# Side-chain changes in a minibinder for a VRR-NUC domain protein

The target is a VRR-NUC endonuclease domain-containing protein from unclassified Caudoviricetes.

Target sequence: MATTPEGKVKAEVKKVLAQFGEHIDGFWPVPSGLGESHLDYVGCVDTPQGGRFFAIETKAPGKKPTPRQALRIENVKKAGGVVFVIDGTPKTDTVGQLFSWLKVVTSGGNS

Starting binder sequence: VDEEQLRAAKAIANLMDEEQLEGFLRFLERMERRYRGGTGARLRNPQLARAGAEFVRELIAYVREERRRAQ

All structures and outcomes here are computed by a prediction model, and none is measured in an assay.

## The central hydrophobic patch and its edges

Round 1 applies Gln5Leu + Phe24Gln to the starting binder, the first baseline. Gln5 grazes target Arg52 and Phe53, while Phe24 rests against target Phe27, Val42 and Phe53. The variant scores far below the baseline and is dropped. The model cannot place it reliably, probably because a polar amide suits this hydrophobic patch poorly.

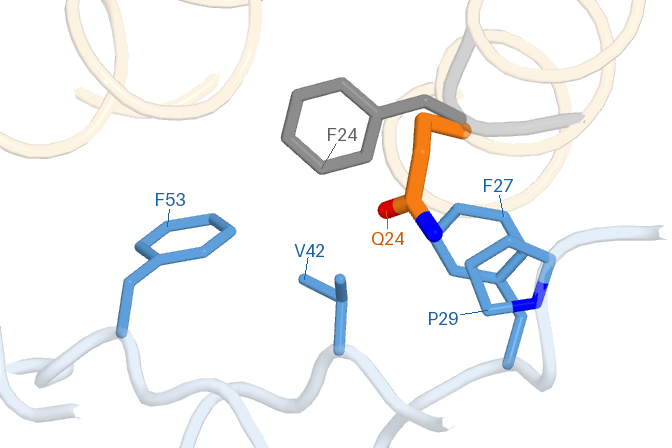
Phe24Gln near target Phe27, Pro29, Val42 and Phe53, with the old side chain gray, the new one orange and target residues blue. In every panel, a dashed line is a polar contact in that particular model; a bond that most other predictions lack is treated as absent in the text.

Round 2 tests Asp17Ser + Arg34His. Loop residue Asp17 hydrogen-bonds to target Ser32, and Arg34 in helix 2 forms a salt bridge with target Asp25. The calculation favors the pair, which becomes the baseline. Ser17 has no lasting contact, and His34 hydrogen-bonds to target Asp46. These contacts do not explain the gain.

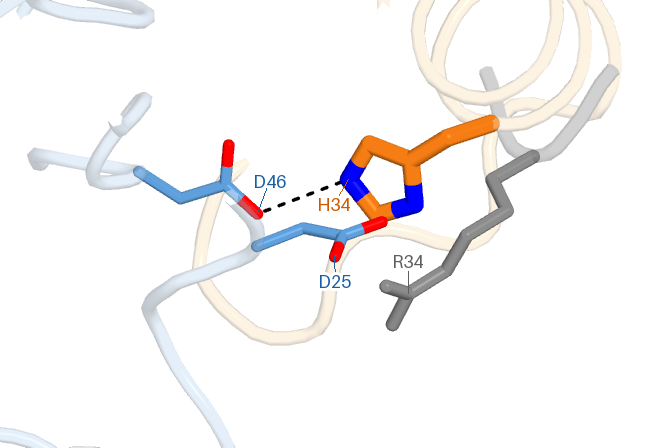
Arg34His beside target Asp25 and Asp46.

Round 3 introduces Gly23Arg + Leu28Phe in helix 2, where Gly23 skims target Phe27 and Leu28 meets target Phe53. Predicted affinity decreases sharply, and the baseline stays. No dependable complex emerges, perhaps because one or both sites lack room for a larger residue.

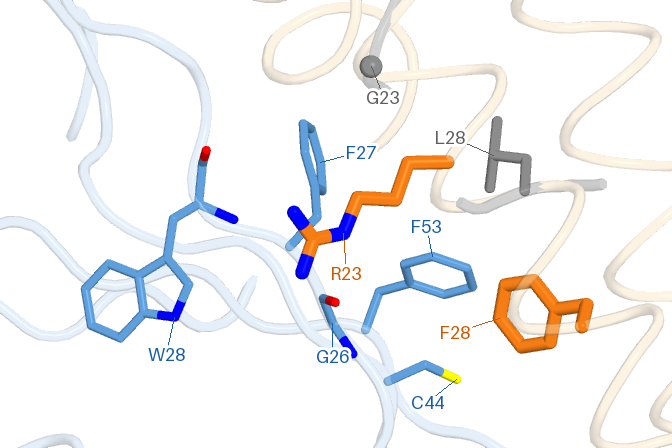
Gly23Arg + Leu28Phe near target Phe27, Cys44 and Phe53.

Round 4 combines Glu4Arg + Ile12Phe + Phe27Met. In helix 1, Glu4 brushes target Ala79 and Gly80, and Ile12 contacts target Val42, Ala55 and Val76. Binder Phe27 lies across target Asp25 to Phe27, Gly43 and Phe53. The variant is superior by the score and is carried forward. Phe12 additionally reaches target Leu39, Phe53 and Phe54, and Met27 adds target Val42 and Cys44. Fuller hydrophobic packing may outweigh the repulsion between Arg4 and nearby target Arg52.

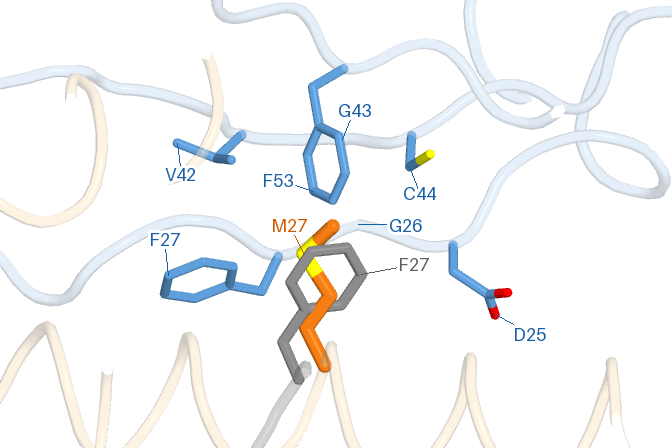
Binder Phe27Met against target Asp25 to Phe27, Val42 to Cys44, and Phe53.

## The target's Pro29 loop and neighboring surfaces

Round 5 makes the single change Gln20Met in helix 2. Gln20 lies against target Pro29 and Val30 and hydrogen-bonds to the Val30 backbone. The calculation strongly disfavors the change, so Gln20 stays. The binder's position becomes uncertain, plausibly because methionine, though similar in size, lacks the amide for that bond.

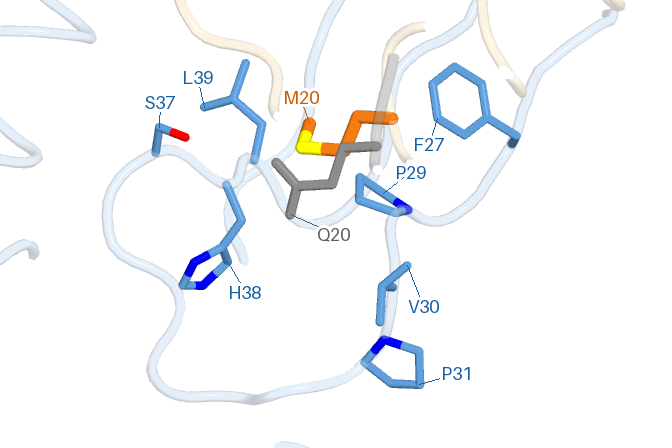
Gln20Met near target Pro29, Val30 and His38.

Round 6 tries Ala11Tyr + Arg30Val + Leu48Met. Ala11 touches target Val76, Arg30 hydrogen-bonds to the backbone of target Gly26, and Leu48 in helix 3 meets target Gln49. By the model, this variant is much less likely to bind, and it is discarded. Its placement is unresolved; crowding by tyrosine or loss of the arginine's bond could be responsible.

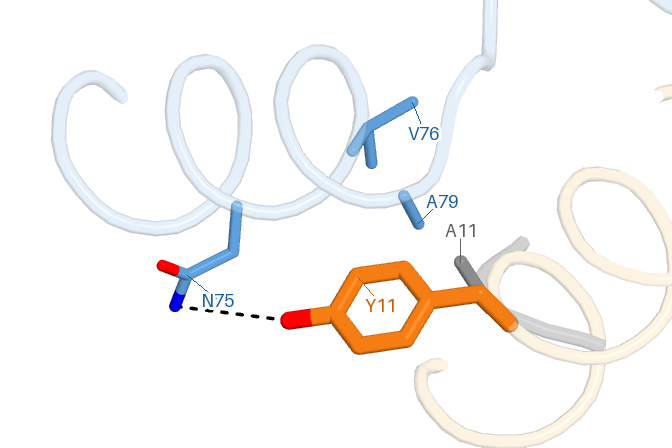
Ala11Tyr beside target Asn75, Val76 and Ala79.

Round 7 brings Ala9Val + Met16Phe + Glu19Arg + His34Arg. Ala9 contacts target Phe53, Met16 target Phe27 and Val42, and Glu19 target Val30, while His34 now hydrogen-bonds to target Asp25. Predicted affinity increases, and all four changes enter the baseline. Val9 and Arg19 keep the same partners, Phe16 adds target Pro29, and Arg34 forms salt bridges with target Asp25 and Asp46. The broader ring and the charge pairing may both help, though neither is tested alone.

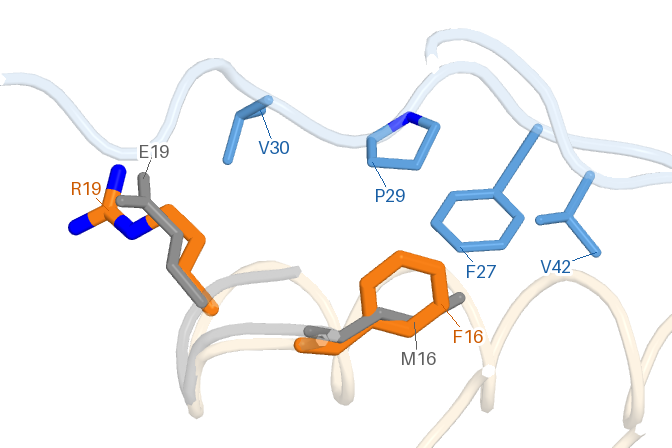
Met16Phe + Glu19Arg with target Phe27, Pro29, Val30 and Val42.

Round 8 examines Gln20Asn + Met31Phe. Gln20 still holds the target's Pro29 loop, and Met31 sits on target Asp25, Cys44 and Phe53. The pair is far inferior by the score and is not kept. Asn20 preserves the backbone bond, while Phe31 leaves target Phe53 for Val45 and Asp46. Helix 1 also loses contacts with target Leu39, Phe53 and Val76, suggesting that the shorter amide or the rigid ring disturbs the wider fit.

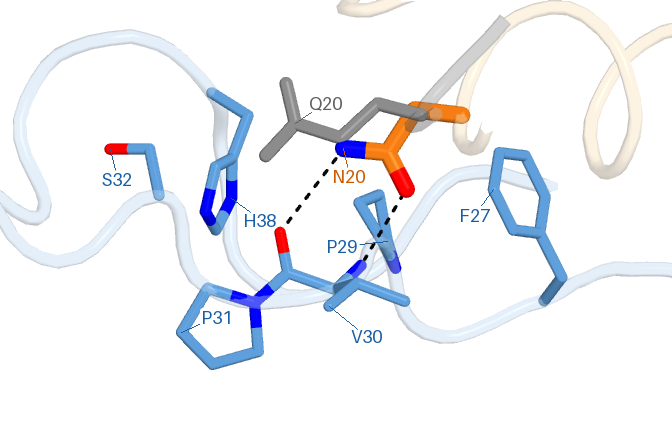
Gln20Asn near target Pro29, Val30 and Ser32.

Round 9 tests Gln5Glu + Phe24Gln. Gln5 now contacts target Arg52 and Phe53 and bonds to the latter's backbone, and Phe24 covers target Phe27, Val42 and Phe53. Predicted affinity decreases steeply, leaving the baseline unchanged. As in round 1, no reliable arrangement is found, which points to the shared loss of the Phe24 ring.

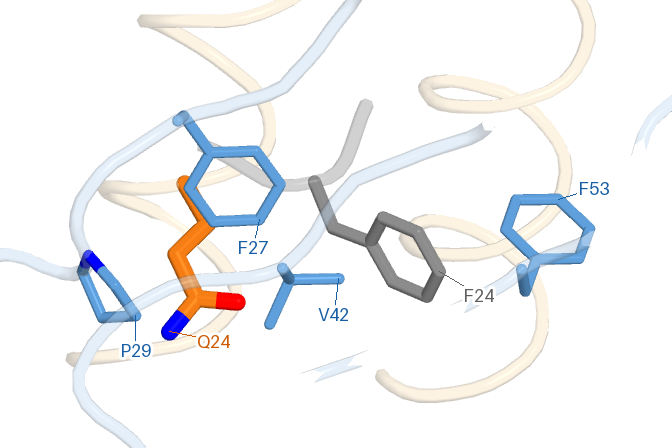
Phe24Gln facing target Phe27, Pro29, Val42 and Phe53.

## The acidic rim and adjacent strands

Round 10 applies Arg4Ser + Ala11Leu + Ala41Leu + Leu43His. Arg4 bonds to the backbone of target Gly80, and Ala11 touches target Val76. In the binder's loop, Ala41 grazes target Glu22 and His23, and Leu43 leans on target Asp46. The variant scores below the baseline and is set aside. Leu11 adds target Ala79 and the Leu41 backbone bonds to target Asp46, but Ser4 and His43 make no persistent contact. The losses apparently outweigh the additions.

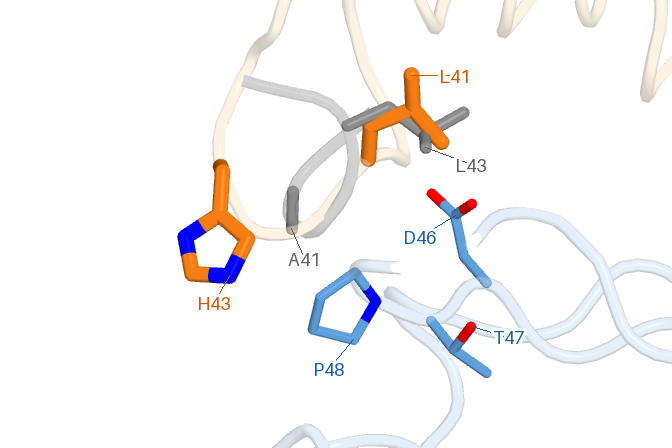
Ala41Leu + Leu43His beside target Asp46, Thr47 and Pro48.

Round 11 introduces Arg19Glu + Leu28Gln + Ala41Pro. Arg19 meets target Val30, Leu28 meets target Phe53, and Ala41 lies at the fringe of target Glu22 and His23. The set is heavily disfavored by the calculation and dropped. It has no trustworthy placement, possibly because glutamine suits the target's aromatic ring poorly or proline constrains the loop.

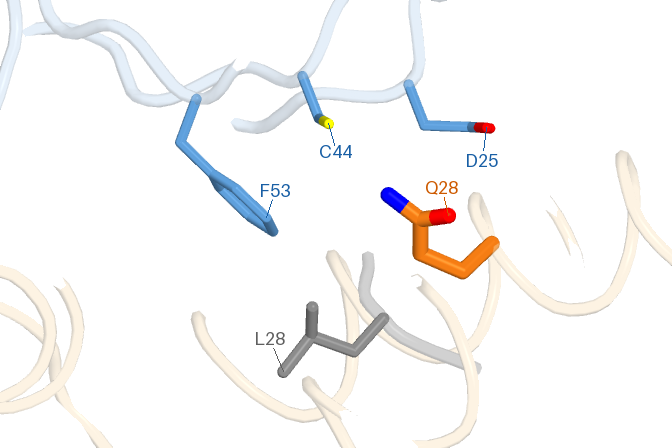
Leu28Gln near target Asp25, Cys44 and Phe53.

Round 12 pairs Arg34Glu + Leu43Ala. Arg34 bridges target Asp25 and Asp46, and Leu43 also touches that Asp46. By the model, the variant is less likely to bind, so the baseline holds. Glu34 puts a negative charge near target Asp25, and Ala43 loses steady contact. Repulsion and reduced packing probably both contribute.

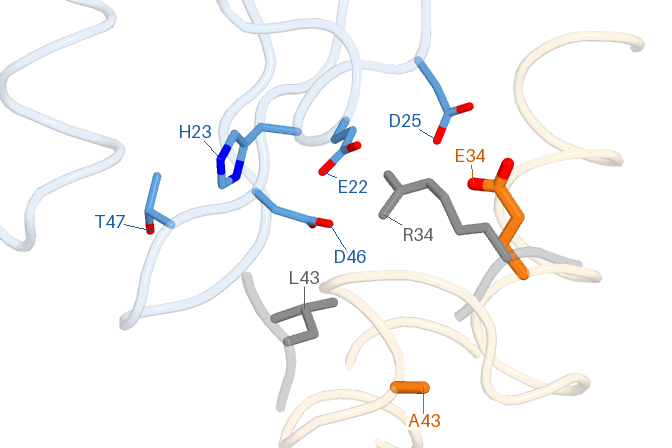
Arg34Glu + Leu43Ala with target His23, Asp25 and Asp46.

Round 13 tries Phe24Met + Arg34Gln, replacing the ring on target Phe27, Val42 and Phe53 and the charge paired with both target aspartates. The variant scores far below the baseline and is rejected. The model settles on no clear complex, perhaps because hydrophobic and electrostatic anchors weaken together.

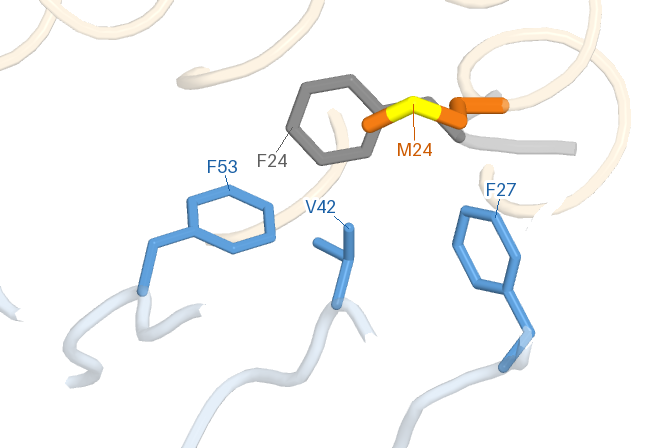
Phe24Met facing target Phe27, Val42 and Phe53.

Round 14 combines Gly23Lys + Met31Asp + Arg42Gln. Gly23 skims target Phe27, Met31 covers target Asp25, Cys44 and Phe53, and Arg42 contacts target His23, Asp46 and Thr106. Predicted affinity decreases greatly, and nothing is retained. The geometry is uncertain, but an acid beside target Asp25 and a long side chain at binder position 23 are both plausible liabilities.

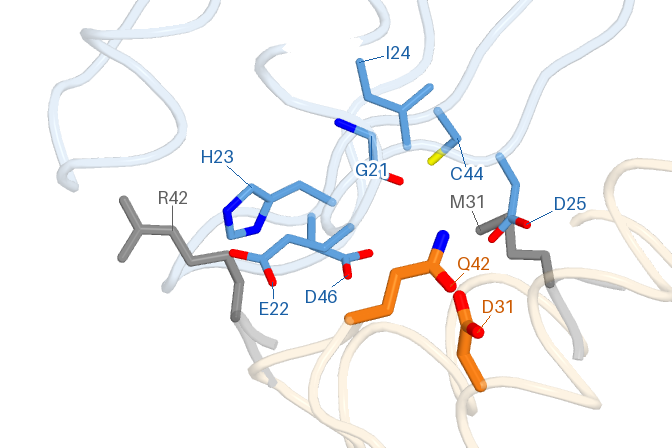
Met31Asp + Arg42Gln near target His23, Asp25, Cys44 and Asp46.

## The loops flanking the target's strands

Round 15 tests Leu15Ser + Gln20Trp + Tyr35His. Leu15 rests on target Leu39 and Arg72, while Gln20 and Tyr35 hydrogen-bond to target Val30 and Asp46, respectively. The result is far inferior by the score, and the baseline stands. The binder shifts: Trp20 lies on target Phe27, Pro29, His38 and Val42 without the backbone bond, Ser15 scarcely reaches the target, and His35 disengages. The new aromatic packing seems unable to replace what is lost.

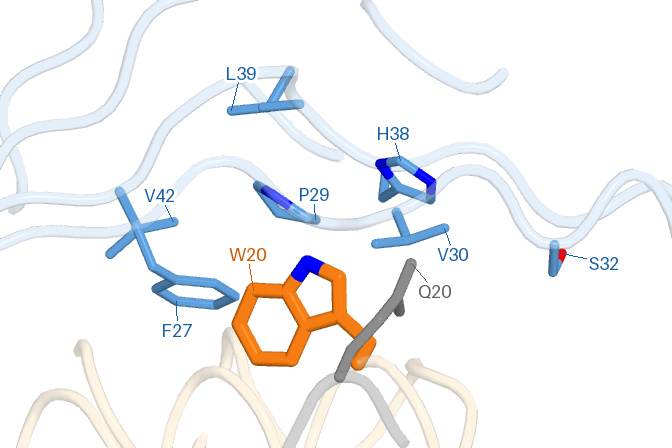
Gln20Trp among target Phe27, Pro29, His38 and Val42.

Round 16 applies Ala11Gln + Gln20Lys + Arg42Asp + Leu48Ala. Ala11 touches target Val76, Gln20 and Arg42 bond to the backbones of target Val30 and Thr106, and Leu48 brushes target Pro48 and Gly50. The calculation strongly disfavors the set, which is discarded. No credible placement results; losing the Gln20 amide or adding an acid near target Asp46 may be the cause.

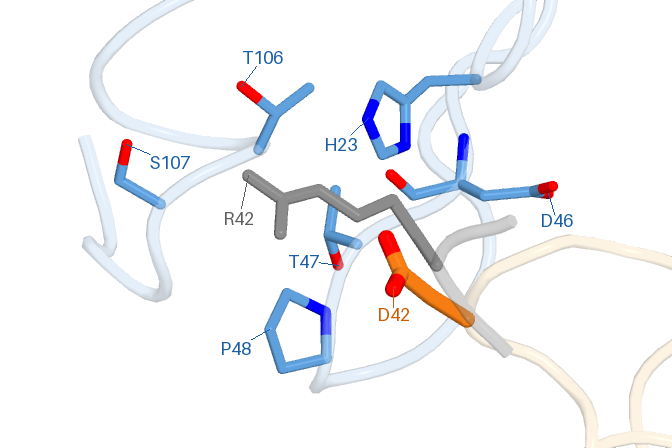
Arg42Asp near target His23, Asp46 and Thr106.

Round 17 makes the single change Arg44Met, at a loop position with no lasting target contact. The variant scores above the baseline and replaces it. Met44 settles against target Asp46 and Gly50, and Leu43 gains target His23 and Thr106 as Arg42 releases target Asp46 and Thr106. A flexible, uncharged side chain appears to let this loop pack more closely.

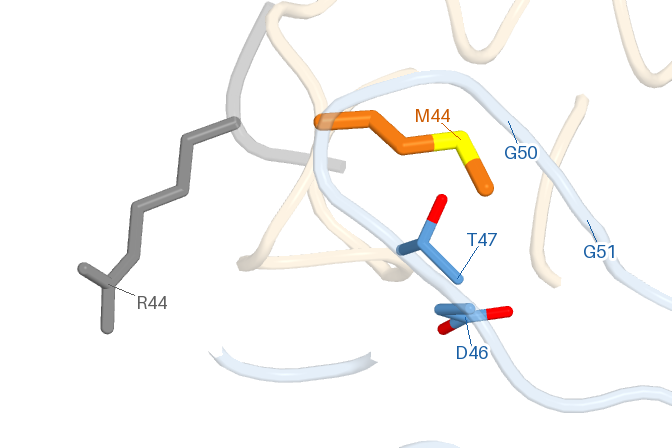
Arg44Met beside target Asp46, Thr47, Gly50 and Gly51.

Round 18 introduces Gly23Tyr + Arg30Asn + Met44His. Gly23 lies just within reach of target Phe27, Arg30 bonds to the backbone of target Gly26, and Met44 contacts target Asp46 and Gly50. By the model, binding is much less likely, and the changes are dropped. The complex is poorly defined, as with each earlier replacement of Gly23 or Arg30, so crowding or a lost backbone bond may be involved.

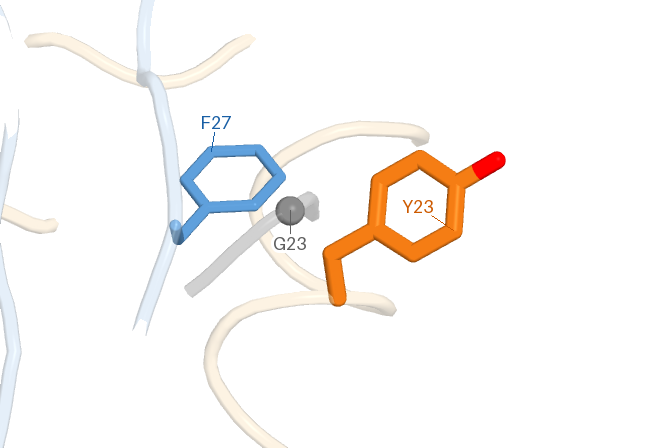
Gly23Tyr next to target Phe27.

## The whole interface

The best design is the baseline from round 17, which scores far above the start. It carries Glu4Arg + Ala9Val + Ile12Phe + Met16Phe + Asp17Ser + Glu19Arg + Phe27Met + Arg44Met, with position 34 back to arginine.

Final binder sequence: VDERQLRAVKAFANLFSERQLEGFLRMLERMERRYRGGTGARLMNPQLARAGAEFVRELIAYVREERRRAQ

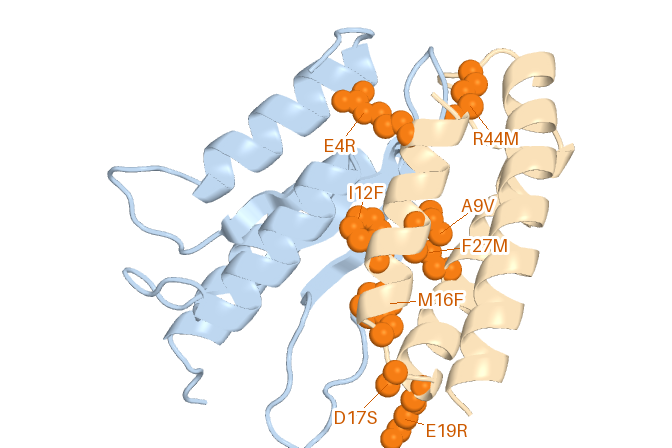
The final complex, with the target pale blue, the binder pale orange and side chains that differ from the start as orange spheres.

The predictions favor a broad hydrophobic face over target Phe27, Leu39, Val42 and Phe53, built from aromatic rings at binder positions 12, 16 and 24, flexible methionines at 27 and 31, and leucine at 28. Around it, they favor binder Gln20 and Arg30 bonding to the target backbone, Arg34 and Tyr35 engaging the acidic rim at target Asp25 and Asp46, and nonpolar Leu43 and Met44 in the loop.

The model disfavors variants with polar residues at binder positions 15, 24 or 28, acids at 31, 34 or 42, larger residues at 11 or 23, or any tested substitute for Gln20. Only Gln20Met and Arg44Met are tested alone, so the other preferences are inferences from combined changes.